Editing a minibinder against a flavin reductase-like protein

The target is a flavin reductase-like domain-containing protein from unclassified Chloroflexota.

Target sequence: MSVDPQELRRVGGHFATGVTVVTAEHGGVTCGLTVNAFMTVSLEPPLVLVSIGTASRSLPCVSSAERFGISVLSEDQEAVARVFAGKDDHKLARVPARRGLTGVPLVEGAIAWLECRTEQRFGAGDHVLFLARVEGLGARTGRPLLFFRGRYVRLAT

Starting minibinder sequence: NKEEIIKQLYKELKILWNKQEDYQEQLGELGLNEGNPEGKKIKAKLEQVLEAIDRVEEQIDRAKQ

Modelled complex:
Amino acid sequence: MSVDPQELRRVGGHFATGVTVVTAEHGGVTCGLTVNAFMTVSLEPPLVLVSIGTASRSLPCVSSAERFGISVLSEDQEAVARVFAGKDDHKLARVPARRGLTGVPLVEGAIAWLECRTEQRFGAGDHVLFLARVEGLGARTGRPLLFFRGRYVRLAT
Amino acid sequence: NKEEIIKQLYKELKILWNKQEDYQEQLGELGLNEGNPEGKKIKAKLEQVLEAIDRVEEQIDRAKQ
């Protein structure tokens, strides 16, 4: 028996998450995409995981770049999340960004950021898992953008 | 019967999810300017679709009981 993919999408959406933007540069071209499938994997060594759909236009760029940035979005960055979830080319030019210590692009205004170097990639059905070593990180005071049942939501005040 | 009702509800839900994705894409194309009058209209339509999704999900839950 197989599970209906749309039911998996519906049920899985009950697991509330933060929202990230994954950014990279390869061959002078910057790329980025919105990802909520992020997790911390290990503290020692410091490892994280992101899951990127095989249909993403950003997948070749992130795959080729060796390094990528992860920007954990603030509640005020819902519009940024929508830009990077879209299909428009040159998305990073449309939002304020900076370079991390390793040179990876990072979205300005994020409440947390990680600079990552890919260690392994795993094909996983219609996604690729990126297991990456954290080379730099930081955080600031702020409230997160959340994702729940397909909706951007905020912490209660 | 229950099985046919549930099938029809998932069909409706898929239509609503496609509308949601379309409105979210339109907002993404507006970029950081989505607070303008056009963006506000699209956000209102998106909210209507989200409310419809909630109603259909409630109907699915009831039909399964």

Every structure and binding outcome described here is a computed prediction, and none has been measured.

The first round makes the edit D54L, which is predicted to be binding-neutral. In the starting design, D54 sits on the binder's second helix and forms salt bridges with the target's R149 and R151. Leucine has no charge and only grazes the two arginines, so those bridges appear dispensable in this design. The contacts do not show what makes up for them. The starting design remains the parent, the best design so far and the one that receives the next edit.

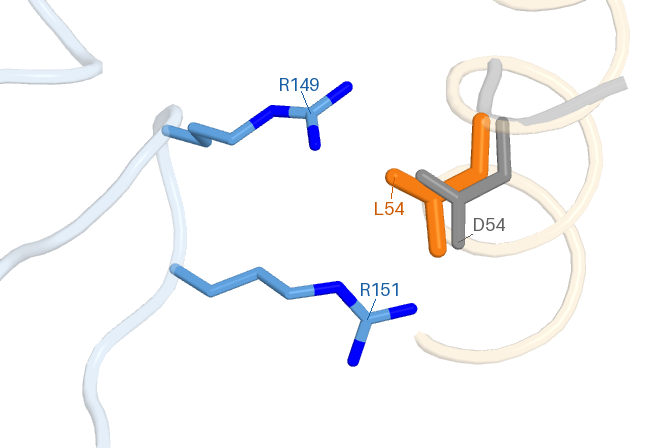
D54L beside the target's R149 and R151, with the old side chain in gray, the new one in orange and target residues in blue. In every panel, a dashed line is a polar contact in that particular model; the discussion ignores those that don't recur across predictions.

In round 2, the L32V variant's predicted binding parallels the parent's. L32 lies in the loop between the binder's helices, in light contact with the target's A79, V80, R94 and P96. The shorter valine brushes only A79. Those contacts are faint to begin with, which may be why trimming them matters little. The parent keeps its leucine.

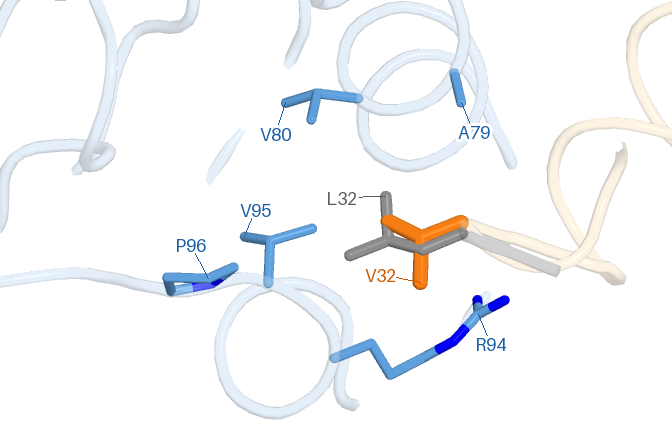
L32V with the target's A79, V80, R94, V95 and P96.

Carrying L50Y in round 3, the design is predicted to be a far stronger binder than the parent. On the second helix, both leucine and tyrosine lie against the target's R151 and hydrogen-bond to it through their backbone. An aromatic ring offers arginine a broad, flat face, which may suit it better. Contacts also appear farther away, where the binder's Y10 settles against the target's Q6 and R10, and the binder's E34 against the target's R82. This suggests that the whole binder seats more snugly. L50Y is carried forward.

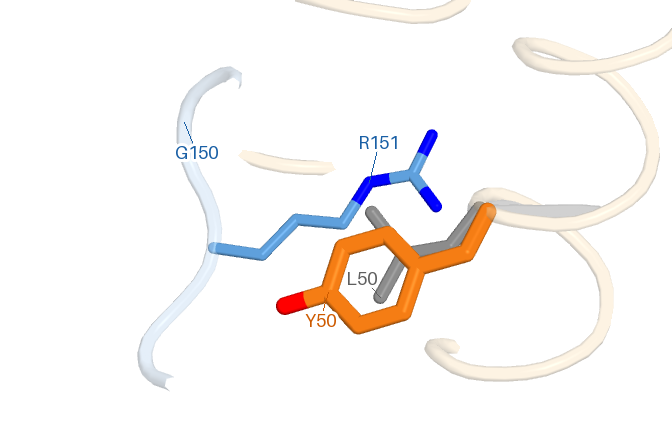
L50Y with the target's G150 and R151.

For the Q24N variant of round 4, we'd expect stronger binding than the parent's. Position 24, on the first helix, hydrogen-bonds to the target's R82 before and after the edit. Asparagine presents the same amide on a shorter, less flexible side chain, so it may make that bond with less loss of freedom. The contacts alone do not explain the gain, and the binder's E34 even gives up its close packing with R82. Q24N joins the parent.

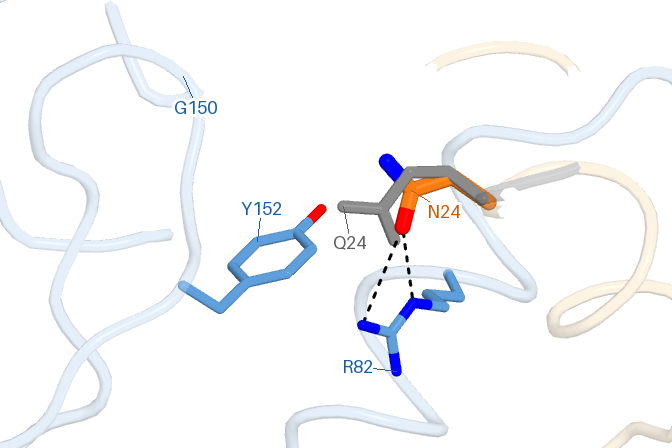
Q24N with the target's R82, G150 and Y152.

Round 5 tries D54Q, which is predicted to hinder binding severely. The salt bridges to the target's R149 and R151 vanish, and glutamine finds no lasting partner. R151 now pairs with the binder's E47 and loses its hydrogen bond to the backbone of the binder's Y50, while the binder's I60 leaves the target's R10. Lost charge is unlikely to be the whole reason, since leucine was tolerated here in the starting design. The rearrangement around R151 may matter more. D54 stays.

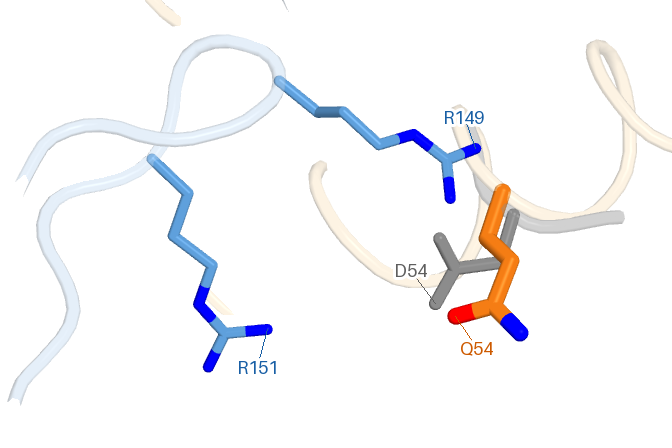
D54Q with the target's R149 and R151.

In round 6, the D54E variant underperforms the parent in predicted binding. Glutamate keeps the charge but, being one carbon longer, bridges only to the target's R149. Again the target's R151 pairs with the binder's E47 and loses the bond to the Y50 backbone, and new contacts from the binder's E25 to the target's G86 and K87 do not compensate. Both long polar replacements thus seem to unsettle R151. The edit is dropped.

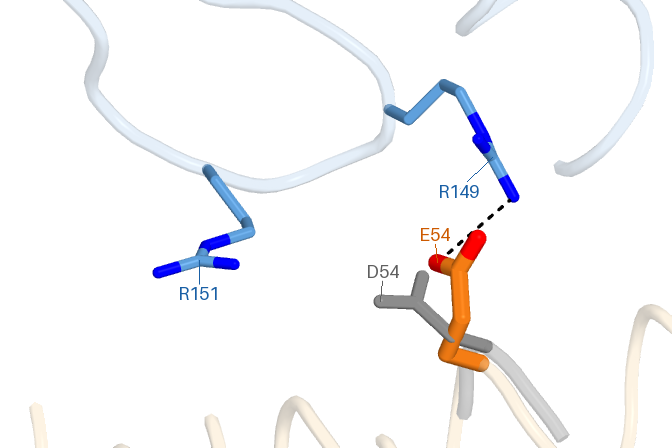
D54E with the target's R149 and R151.

Carrying E25N in round 7, the design probably binds no differently from the parent. E25, on the first helix, only skims the target's loop region at A85, G86 and K87, and asparagine skims just A85 and G86. A salt bridge between the binder's E21 and the target's R9 also disappears at no evident cost. The parent is unchanged.

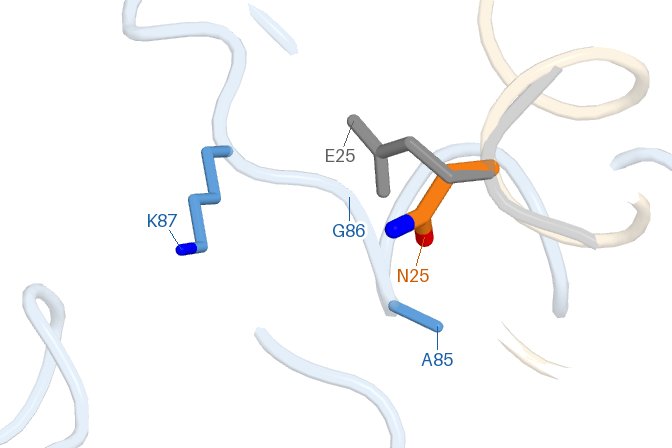
E25N with the target's A85, G86 and K87.

For round 8's E25D variant, we'd expect binding on par with the parent's. Aspartate retains the negative charge and lightly meets the target's G86 and K87, while the binder's E21 switches its salt bridge from the target's R9 to K87. Taken with the asparagine result, this suggests that position 25 is peripheral, with neither charge nor reach counting for much. E25 is retained.

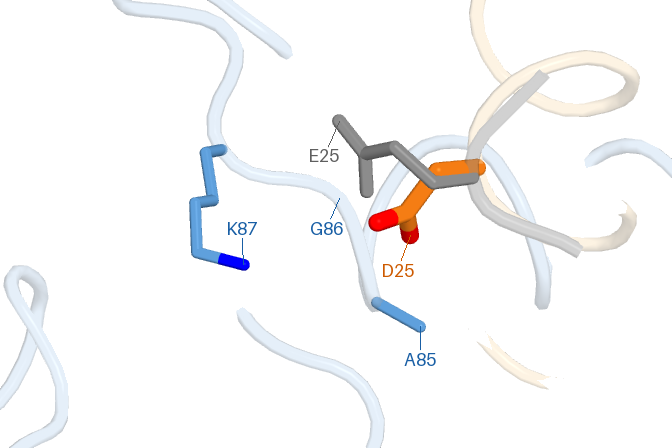
E25D with the target's A85, G86 and K87.

Round 9 combines E25Y, L32M, I53V and K64R, and together they are predicted to be binding-neutral. Y25 rests against the target's K87, and M32 covers both A79 and V80 where the parent's leucine now covers A79. On the second helix, V53 remains at the fringe of the target's R151, and R64 keeps the lysine's salt bridge to the target's E7. The added contact brings no net benefit, though opposing effects could be hidden within the set. None of these edits is kept.

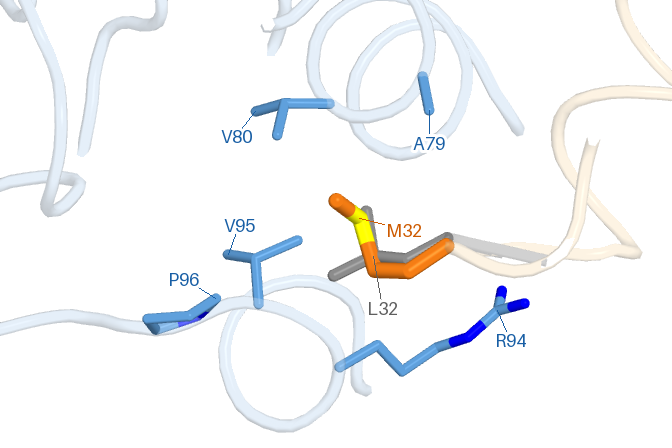
L32M, one of this round's edits, with the target's A79, V80, R94, V95 and P96.

Round 10 brings W17Y, E21D, E29K and K64L, and this variant's predicted binding outperforms the parent's. On the first helix, tryptophan at 17 spans the target's Q6, R9 and R10, whereas tyrosine lies against R9 alone. D21 preserves the salt bridge to R9, and K29 preserves a backbone hydrogen bond to the target's R94, which needs no particular side chain. L64 gives up the salt bridge to the target's E7.

Elsewhere, the binder's Q20 loses its hydrogen bond to the backbone of the target's G150, and the binder's E25 approaches the similarly charged D88 of the target. These contacts do not account for the improvement, and no single edit can take the credit. All four pass into the parent.

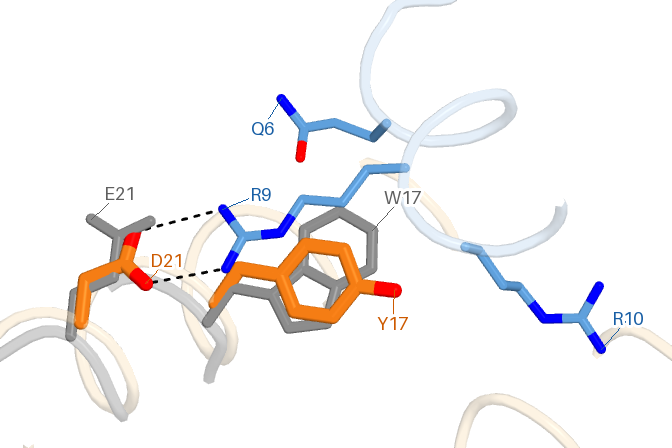
W17Y and E21D with the target's Q6, R9 and R10.

Carrying Y17A in round 11, the design is probably a weaker binder than the parent. Alanine removes the ring that lies along the target's R9 and leaves only a glancing contact with Q6. The binder's Y10 also lifts off the target's Q6 and R10, and the binder's E57 no longer fits closely against R10. The bond from the binder's Q20 to the target's G150 returns but is not enough. A large side chain at 17 appears to support the surrounding packing, and Y17 stays.

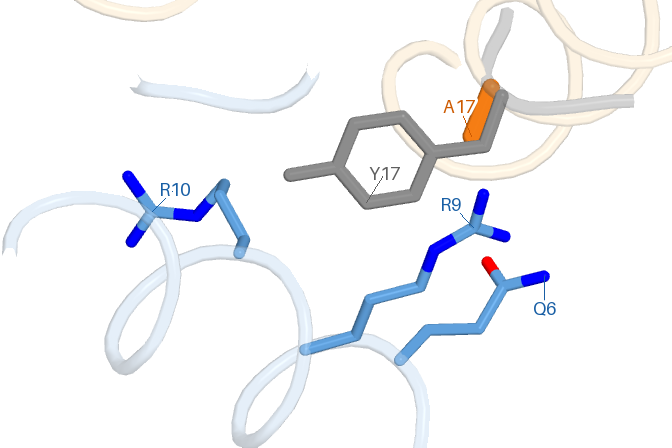
Y17A with the target's Q6, R9 and R10.

For the L30D variant in round 12, we'd expect much weaker binding than the parent's. Position 30 ends the first helix, and either side chain makes only marginal contact with the target's R94, so aspartate gains no salt bridge. The main loss is two residues along, where the binder's L32 comes away from the target's A79 and V80. One inference is that L30 holds the helix end and loop in shape, a job that a small charged residue does poorly. The edit is discarded.

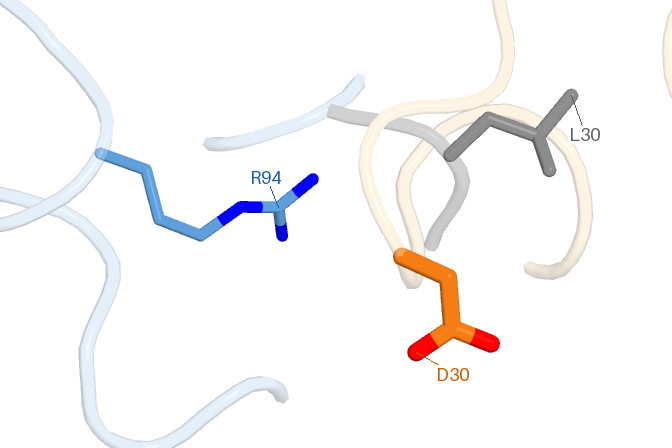
L30D with the target's R94.

Round 13's edit, L13D, is predicted to hinder binding greatly. L13, on the first helix, nestles against the target's R10, which aspartate scarcely reaches. The binder's Y10 loses its packing with the target's Q6 and R10 and gains a hydrogen bond to E7. An acid might seem a natural partner for arginine, but arginine also has a hydrocarbon stem, and this position seems to need nonpolar bulk. Aspartate is a poor helix former as well. The parent keeps L13.

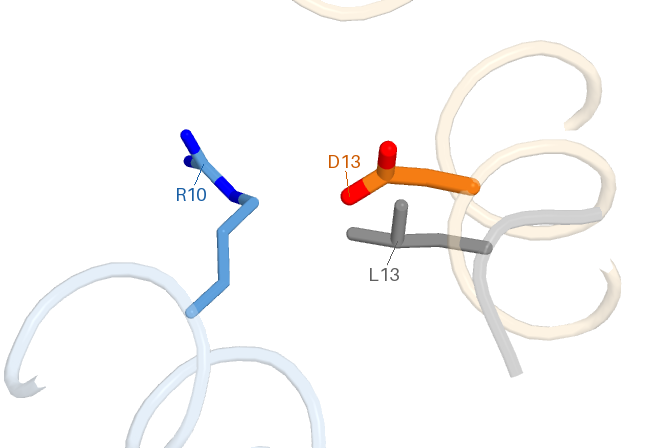
L13D with the target's R10.

In round 14, the E57D variant's binding is predicted to parallel the parent's. From the second helix, E57 forms salt bridges with the target's R10 and R149 and also lies closely against R10. Aspartate gives up the close packing but holds both bridges, which suggests that either acid has enough reach here. E57 remains in the parent.

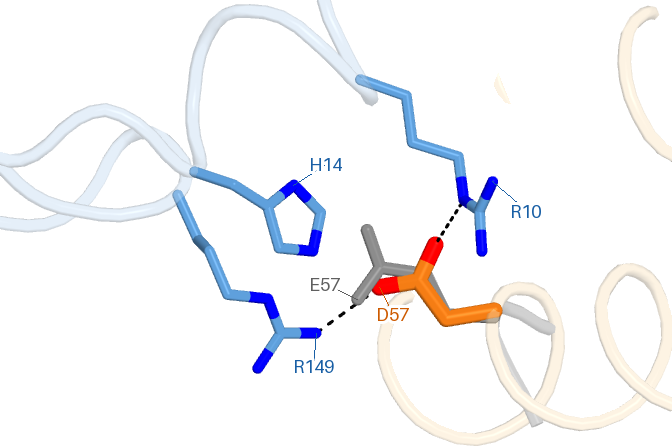
E57D with the target's R10, H14 and R149.

Carrying G31L, D54P, I60E and D61Y in round 15, the design is probably a far weaker binder than the parent. No reliable bound arrangement emerges, so the new contacts cannot be read. In the parent, the loop residue G31 passes near the target's A79, V83 and R94, and D54 bridges R149 and R151. I60 lies against the target's R10, and D61 forms a salt bridge with it. Proline could break the second helix, leucine could crowd the loop, and the other two edits replace partners of R10. The blame cannot be divided, and the whole set is dropped.

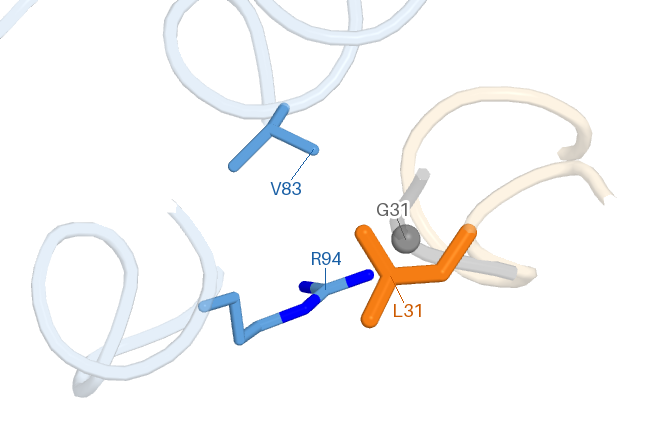
G31L, one of this round's edits, with the target's V83 and R94.

For the K14N variant of round 16, we'd expect weaker binding than the parent's. K14, on the first helix, rests against the target's Q6. Asparagine keeps that contact and adds a hydrogen bond, but the binder's L13 separates from the target's R10. The binder's Y10 again trades its packing with Q6 and R10 for a hydrogen bond to the target's E7. The new bonds seem a poor exchange for that packing, and K14 stays.

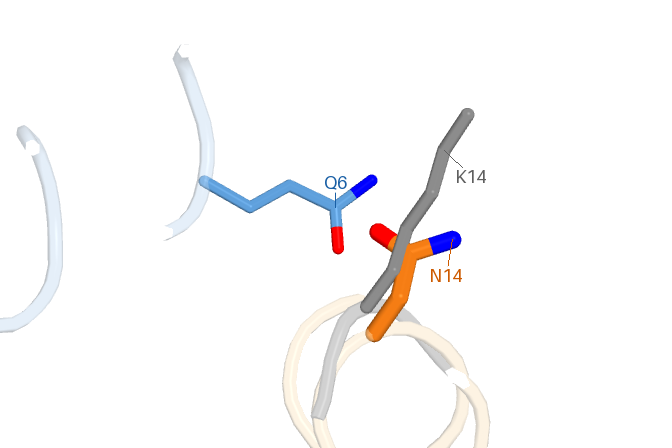
K14N with the target's Q6.

Round 17 makes K14R, E25K, L32S and E34D, which together are predicted to hinder binding severely. R14 still leans on the target's Q6. K25 ends the proximity of like charges at the target's D88 but finds no stable partner. In the binder's loop, serine replaces leucine's cover of the target's A79 and V80 with a faint touch on A79. D34 loses glutamate's salt bridge to the target's R82 and its packing with A79, along with an unfavorable approach to E78. The loop edits are plausible causes, although neither is tested alone. The parent stands.

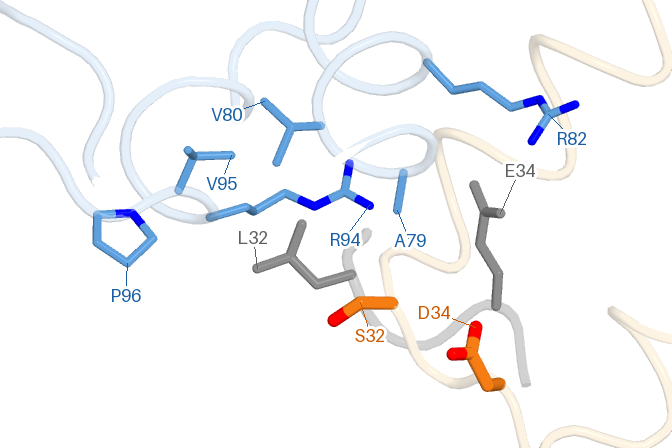
L32S and E34D with the target's A79, V80, R82, R94, V95 and P96.

The best design overall is the one from round 10, carrying W17Y, E21D, Q24N, E29K, L50Y and K64L. It has a confidently modelled interface and is predicted to bind far better than the starting design.

Final sequence: NKEEIIKQLYKELKILYNKQDDYNEQLGKLGLNEGNPEGKKIKAKLEQVYEAIDRVEEQIDRALQ

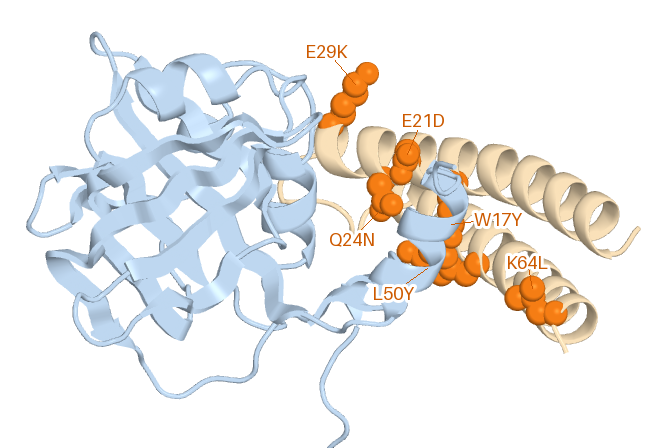
The final complex, with the target in pale blue, the binder in pale orange and the side chains that differ from the start as orange spheres.

The predictions favor a binder that meets this target's arginines with both packing and well-placed acids. Around the target's Q6, R9 and R10, they favor an aromatic ring at binder position 17, a hydrophobic residue at 13 and the long lysine at 14 over asparagine. All three appear to keep the binder's Y10 seated. At the target's R149 and R151, they favor tyrosine at 50, the largest single gain, and aspartate at 54 over glutamate or glutamine, although leucine was tolerated early on. Either acid serves at 57, and the binder's I60 and D61 complete the contacts with R10, though neither was tested alone.

Near the target's A79, V80 and R82, the predictions favor asparagine at binder position 24 and leucine over aspartate at 30. Less certainly, they favor a nonpolar residue at 32 and glutamate at 34. Position 25 tolerates several side chains. What they disfavor is swapping the packing residues at 13, 14, 17 or 30 for the shorter ones tried, even when a new hydrogen bond comes with the swap, and edits that pull the target's R151 away from the backbone of the binder's Y50.